The target is a RidA family protein from Actinomycetes.

Target sequence: MSARAATPVNVGAVRMPAPLTHAFVVPPGSRLVFVSGLTARDGEGRTVAPGDPGGQADHILGAIDEILRASGGSIADTIKLTVYLADRSSAPAVGKARARWFTTAPLPASTMVQAALMSDDQLVEIEAVAALPAD

Starting binder sequence: SDEAEPYAEEQAELLRNLIKKFRKEGATEESLAKDKELLEELEDAIPPDNEEGQRLLRAAKRAYRRAKAQ

Predicted complex (target, then binder):
Amino acid sequence: MSARAATPVNVGAVRMPAPLTHAFVVPPGSRLVFVSGLTARDGEGRTVAPGDPGGQADHILGAIDEILRASGGSIADTIKLTVYLADRSSAPAVGKARARWFTTAPLPASTMVQAALMSDDQLVEIEAVAALPAD
Amino acid sequence: SDEAEPYAEEQAELLRNLIKKFRKEGATEESLAKDKELLEELEDAIPPDNEEGQRLLRAAKRAYRRAKAQ
């Protein structure tokens, strides 16, 4: 059993509707990575997967994985996701995309909410926090 | 309650993935234990009135029992 950089906490009396961990406790010495909120844009700033919130989420999660790998981890080290949806009706498609990236417990702690995003063609924005073991 | 409805497709996808994992040959004790942990979390989260989710939970439990017996 490998050491974890963060310990999941679930409380049976707290009812949550979904595939998330209630909290993570991060021990001293773990390195935290705060990933900026990303939208689905290619290297020239153009929208990826226009009109397709699941495709946008998939692109964003791939970018988060790339950033975390540059930091010495991977998307598997994610402990918190915050998902902003331009329209809450996109939640099923975005959740399905997320389930393809997070397949093993513990799943990240999660917030998913509807909010006005900064551009009309960006349907999803995701920010992440990851915990990596001490050096 | 309707608060779970936005998550129903995600829950279903996770269960479909678990069923595939449990049906694969060569699962280790460690991978099986982690996948069982996820199954238990999903059972706790999926409301009784989510018919598809409950169907997938039953299928995943059957697949787990068969994998464990191997």

All structures and outcomes here are computed predictions, untested by experiment.

## Mutant 1: E10W and K21N

In the binder's first helix, E10 touches target P19 and G95 and forms a salt bridge with R98, while K21 hydrogen-bonds to target T103 and T104. Introduce E10W and K21N, and what you get is a decline in predicted binding. W10 lies against target P19, G95, R98, A99 and M112, but the shorter N21 loses lysine's hydrogen bonds. Either mutation could be responsible, and neither is kept.

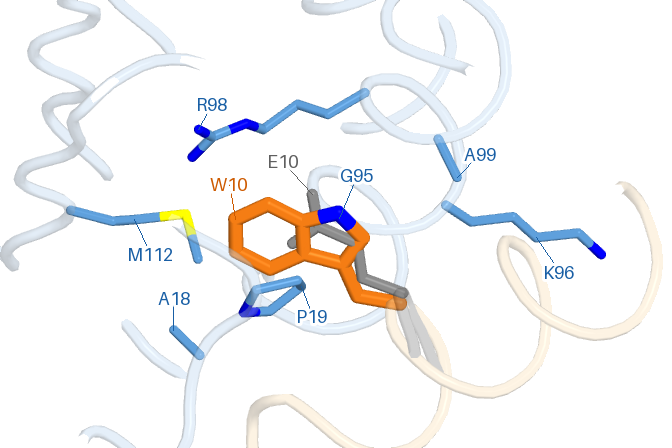
E10W near target P19, G95 and R98, with the old side chain gray, the new one orange and target residues blue. Only one of the repeated predictions is pictured each time, with dashes for its possible hydrogen bonds; the discussion ignores those that don't recur across predictions.

## Mutant 2: P6I

Binder P6, early in the first helix, only grazes target A91 and P92. P6I improves predicted binding. Isoleucine rests against A91, and binder E13 gains contact with target R100. The larger nonpolar side chain probably fits the target's helix more closely. This becomes the best design so far.

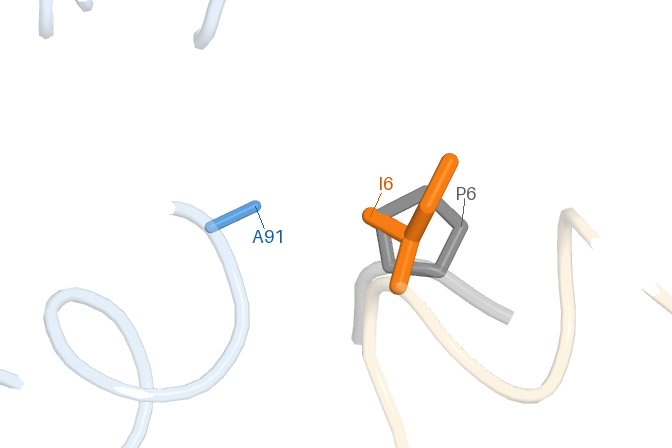
P6I beside target A91.

## Mutant 3: Y7I and A45R

Binder Y7 covers target P17, A18, P19 and M112, while A45, in the second helix, skims M16 to A18. With Y7I and A45R, predicted binding goes down. R45 hydrogen-bonds to the backbone of target M16, A18 and L20, but I7 retains only P17 and A18, and binder Q11 loses its contacts. Lost aromatic coverage may outweigh the new bonds, though the two effects cannot be separated. Both mutations are dropped.

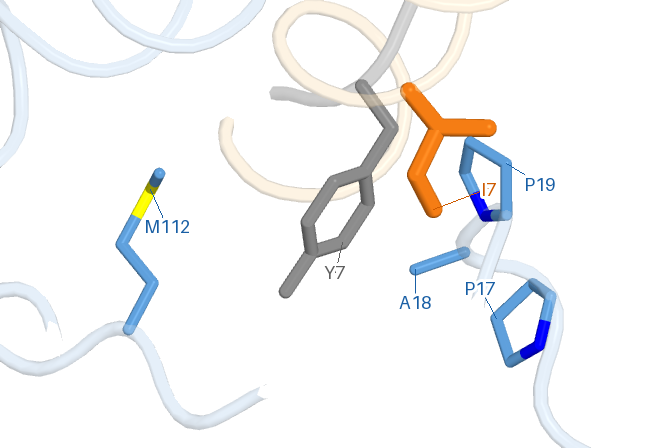
Y7I with target P17, A18, P19 and M112.

## Mutant 4: E10V

Binder E10 reaches past target P19 and G95 to pair with R98. Introduce E10V and the model gives a steep decline in binding. Valine still touches P19 and G95 but not R98. It apparently gives up the salt bridge without adding enough surface to compensate, so E10 stays.

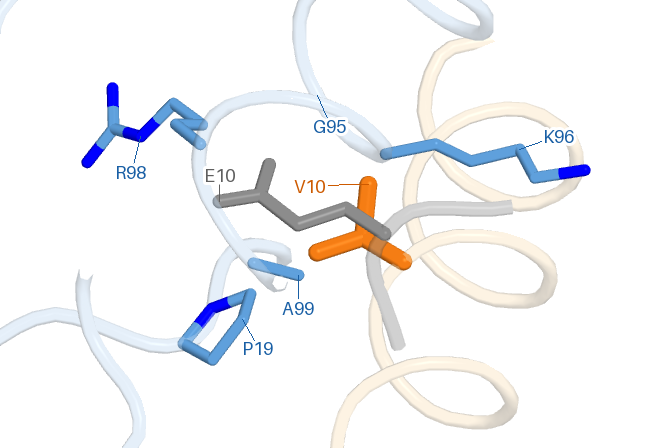
E10V among target P19, G95 and R98.

## Mutant 5: R16Q

Binder R16, in the first helix, sits near target K96, another positive charge. R16Q has essentially no effect on predicted binding. Glutamine removes that pairing and finds no lasting partner, suggesting that the repulsion costs little. R16 is retained.

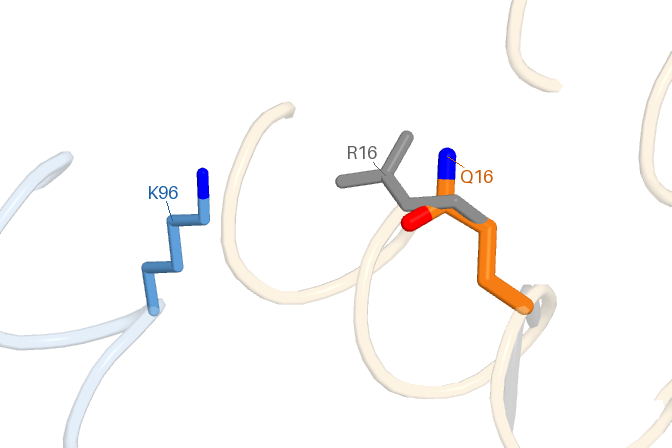
R16Q near target K96.

## Mutant 6: E10F and Q11L

Alongside binder E10 and its salt bridge to target R98, Q11 touches target P19 and hydrogen-bonds to the backbone of P17. With E10F and Q11L, predicted binding goes up. F10 nestles among target A18, L20, G95, R98 and A99, and L11 meets A18. Binder L14 also gains target L107, while binder L38 and L42 gain P19. A broader nonpolar interface seems to repay the lost polar bonds, although neither mutation can take sole credit. Both enter the best design so far.

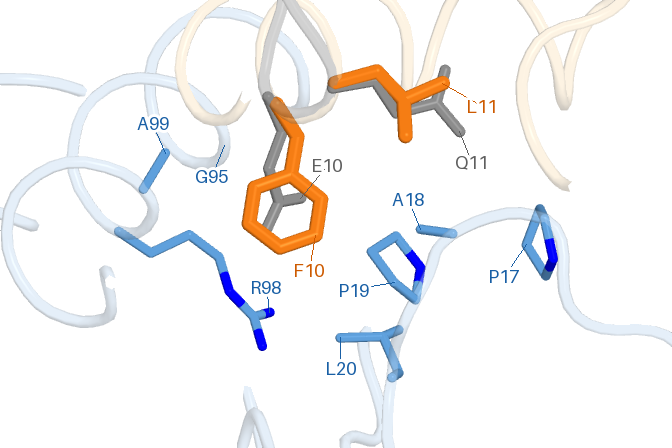
E10F and Q11L amid target P17 to L20, G95, R98 and A99.

## Mutant 7: E3L and E41K

Binder E3 forms a salt bridge with target R15 and touches P17; E41, in the second helix, contacts target P19. Introduce E3L and E41K, and there is no real shift in predicted binding. L3 only brushes P17, while K41 keeps the P19 contact. Unless the effects cancel, neither acidic group matters much. The mutations are not kept.

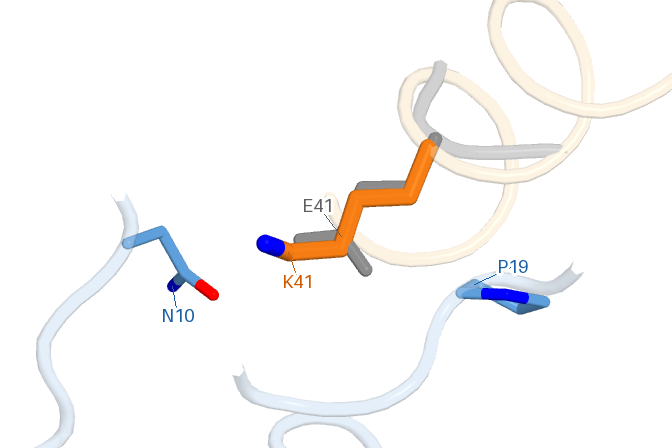
E41K with target N10 and P19.

## Mutant 8: L11I

Binder L11 rests against target A18. L11I leaves predicted binding about the same. Isoleucine makes only glancing contact with target P17 and P19, and binder A45 gains P19 as binder L38 loses it. The position appears to tolerate either shape, and L11 stays.

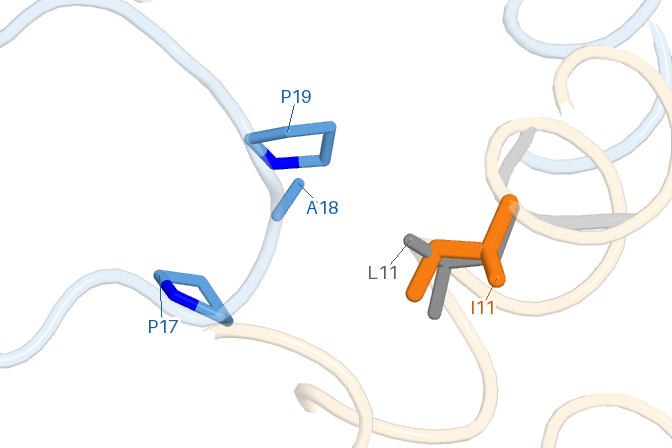
L11I beside target P17, A18 and P19.

## Mutant 9: F10I and E13L

Binder F10 bridges the target's A18–L20 loop and G95–A99 helix, and E13 lies along target K96, A99 and R100. With F10I and E13L, predicted binding falls sharply. The binder shifts position, I10 touching only P19 and G95, and L13 only K96. Both side chains may be too short to hold the original arrangement, but their shares are unknown. Neither is kept.

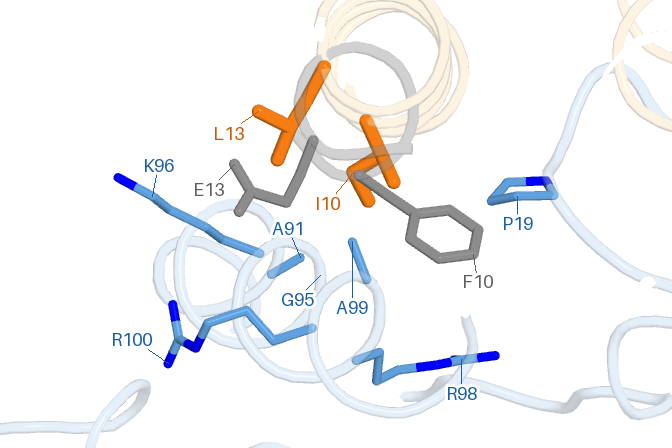
F10I and E13L with target P19, G95, K96, A99 and R100.

## Mutant 10: D35E

Binder D35, in the second helix, makes marginal contact with target T103. Introduce D35E and the result is a decline in predicted binding. Glutamate finds no stable partner, and binder F10 trades target A18 and L20 for P19. The extra length may disturb how the binder sits, though local contacts do not show how. D35 stays.

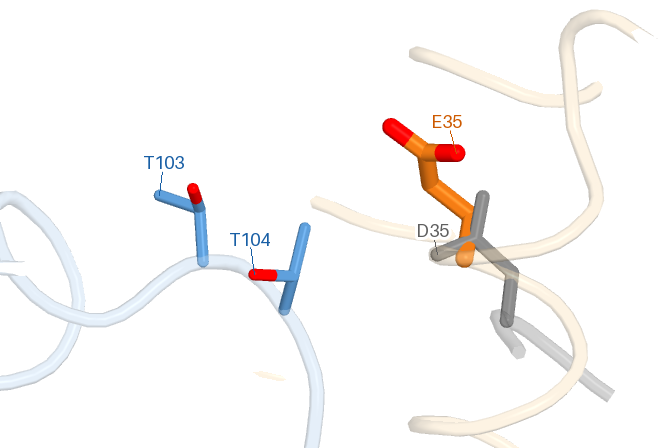
D35E near target T103 and T104.

## Mutant 11: E9M

Binder E9 lies against target P92 and K96. E9M weakens predicted binding. Methionine touches the same residues, so the contacts do not explain the loss; a negative charge may simply suit the neighborhood of K96. E9 is retained.

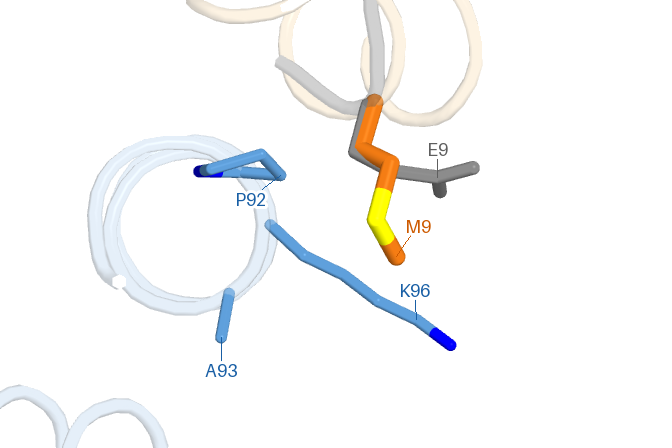
E9M with target P92, A93 and K96.

## Mutant 12: E13D

Binder E13 stretches across target K96, A99 and R100. With E13D, predicted binding drops steeply. Aspartate forms a salt bridge with K96 but loses A99 and R100, and binder L14 parts from target L107. Since the charge is unchanged, reach probably matters, as may aspartate's poorer fit in helices. E13 stays.

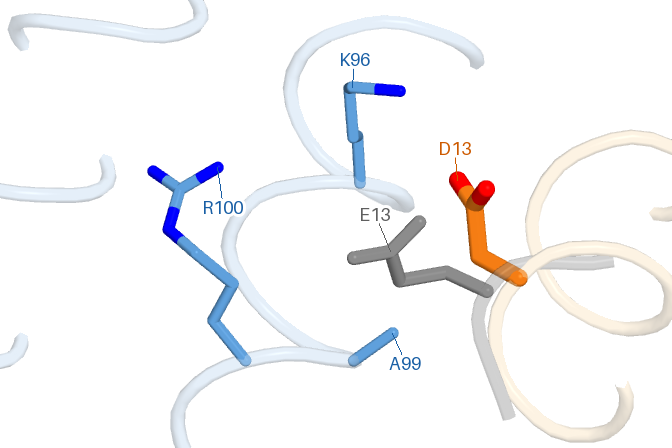
E13D beside target K96, A99 and R100.

## Mutant 13: F10S

The ring of binder F10 contacts target A18, L20, G95, R98 and A99. Introduce F10S and what you get is a large decline in predicted binding. Serine reaches only G95, and binder E13 and L14 lose target R100 and L107, respectively. This single mutation supports the ring's importance: a small polar group probably leaves the space between loop and helix unfilled. F10 is retained.

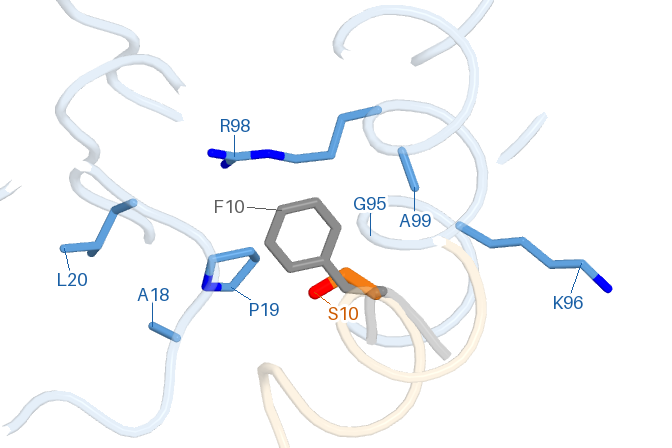
F10S among target A18, L20, G95, R98 and A99.

## Mutant 14: L42F

Binder L42, in the second helix, sits against target P19. L42F greatly weakens predicted binding. Phenylalanine still touches P19, while binder K21 loses its hydrogen bond to target T104. The ring may crowd this spot, but the contacts hardly account for so large a loss. L42 stays.

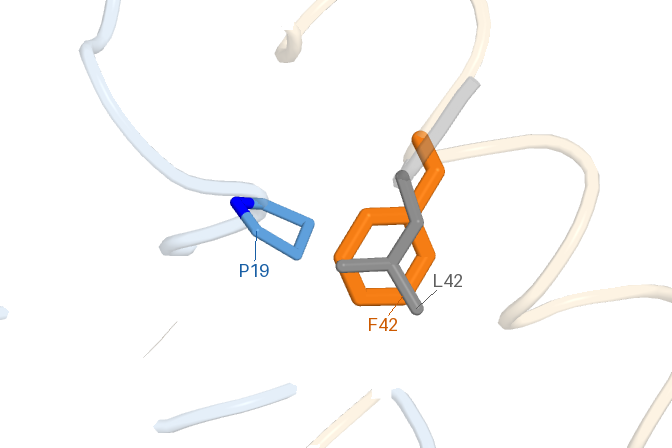
L42F beside target P19.

## Mutant 15: N17G and K21Y

Binder N17 hydrogen-bonds to the backbone of target A99, and K21 to the backbone of T103 as well as to T104. With N17G and K21Y, predicted binding goes far down. The model cannot place this binder reliably, so its contacts are unknown. Removing both polar anchors, or loosening the helix with glycine, could be the cause. Both mutations are dropped.

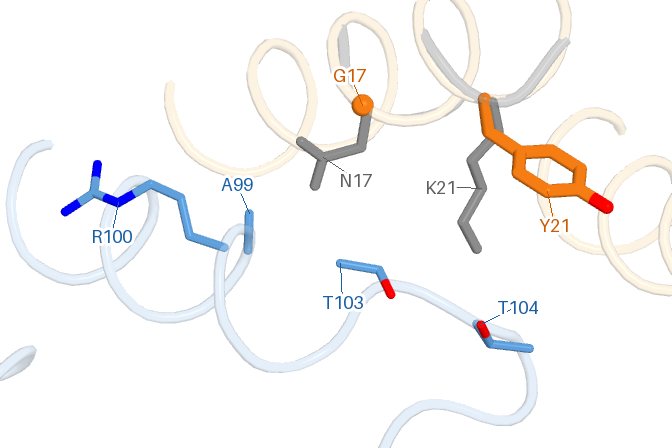
N17G and K21Y, laid onto the earlier design's pose, near target A99, R100, T103 and T104.

## Mutant 16: A45V

Binder A45, in the second helix, now touches target A18. Introduce A45V and the model gives an improvement in binding. Valine keeps A18 and adds P17, its extra methyl groups probably covering more of this nonpolar loop. This becomes the best design so far.

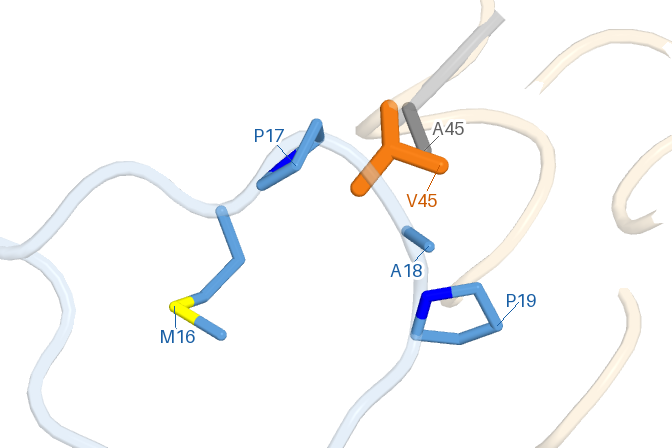
A45V alongside target M16 to P19.

## Mutant 17: D35H

Binder D35 lies just within reach of target T103. D35H sharply weakens predicted binding. Histidine only skims T103 and T104, while binder E3, I6 and Y7 lose target R15, A91 and P17, respectively. As with D35E, a larger side chain brings distant changes, hinting at altered seating of the binder. D35 is retained.

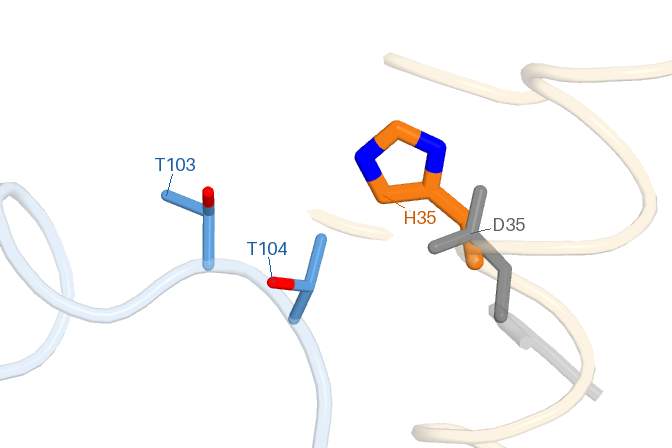
D35H near target T103 and T104.

## What the target wants

The best design overall is mutant 16, carrying P6I, E10F, Q11L and A45V. Its interface is modelled with confidence, and its predicted binding is far better than the starting design's.

Final binder sequence: SDEAEIYAEFLAELLRNLIKKFRKEGATEESLAKDKELLEELEDVIPPDNEEGQRLLRAAKRAYRRAKAQ

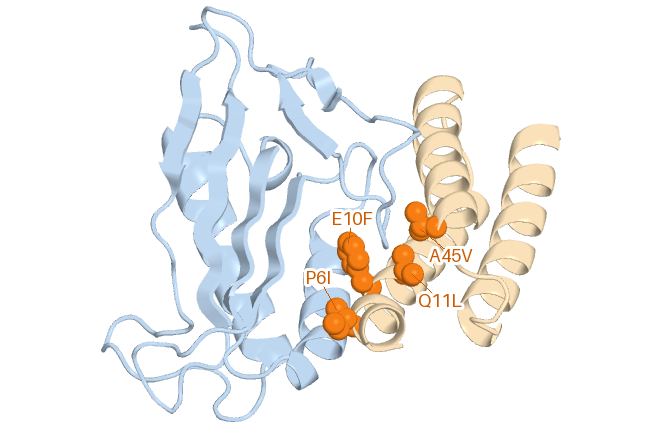
The final complex, with the target pale blue, the binder pale orange and side chains that differ from the start as orange spheres.

The predictions favor a nonpolar core around the target's P17–L20 loop and the neighboring helix. Phenylalanine at binder position 10 spans the two, with isoleucine at 6 against target A91. Binder Y7, L14, L38, L42 and V45 enclose the loop, and position 11 accepts leucine or isoleucine.

Around that core, the predictions favor glutamate at binder positions 9 and 13, near target K96, and aspartate at 35. Binder N17 and K21 appear worth keeping for their hydrogen bonds to target A99, T103 and T104, although neither was changed alone. Charge seems less important at binder positions 3, 16 and 41.

The modelled outcomes argue against small or beta-branched residues at binder position 10, methionine at 9, a shorter side chain at 13, and added bulk at 35 or 42.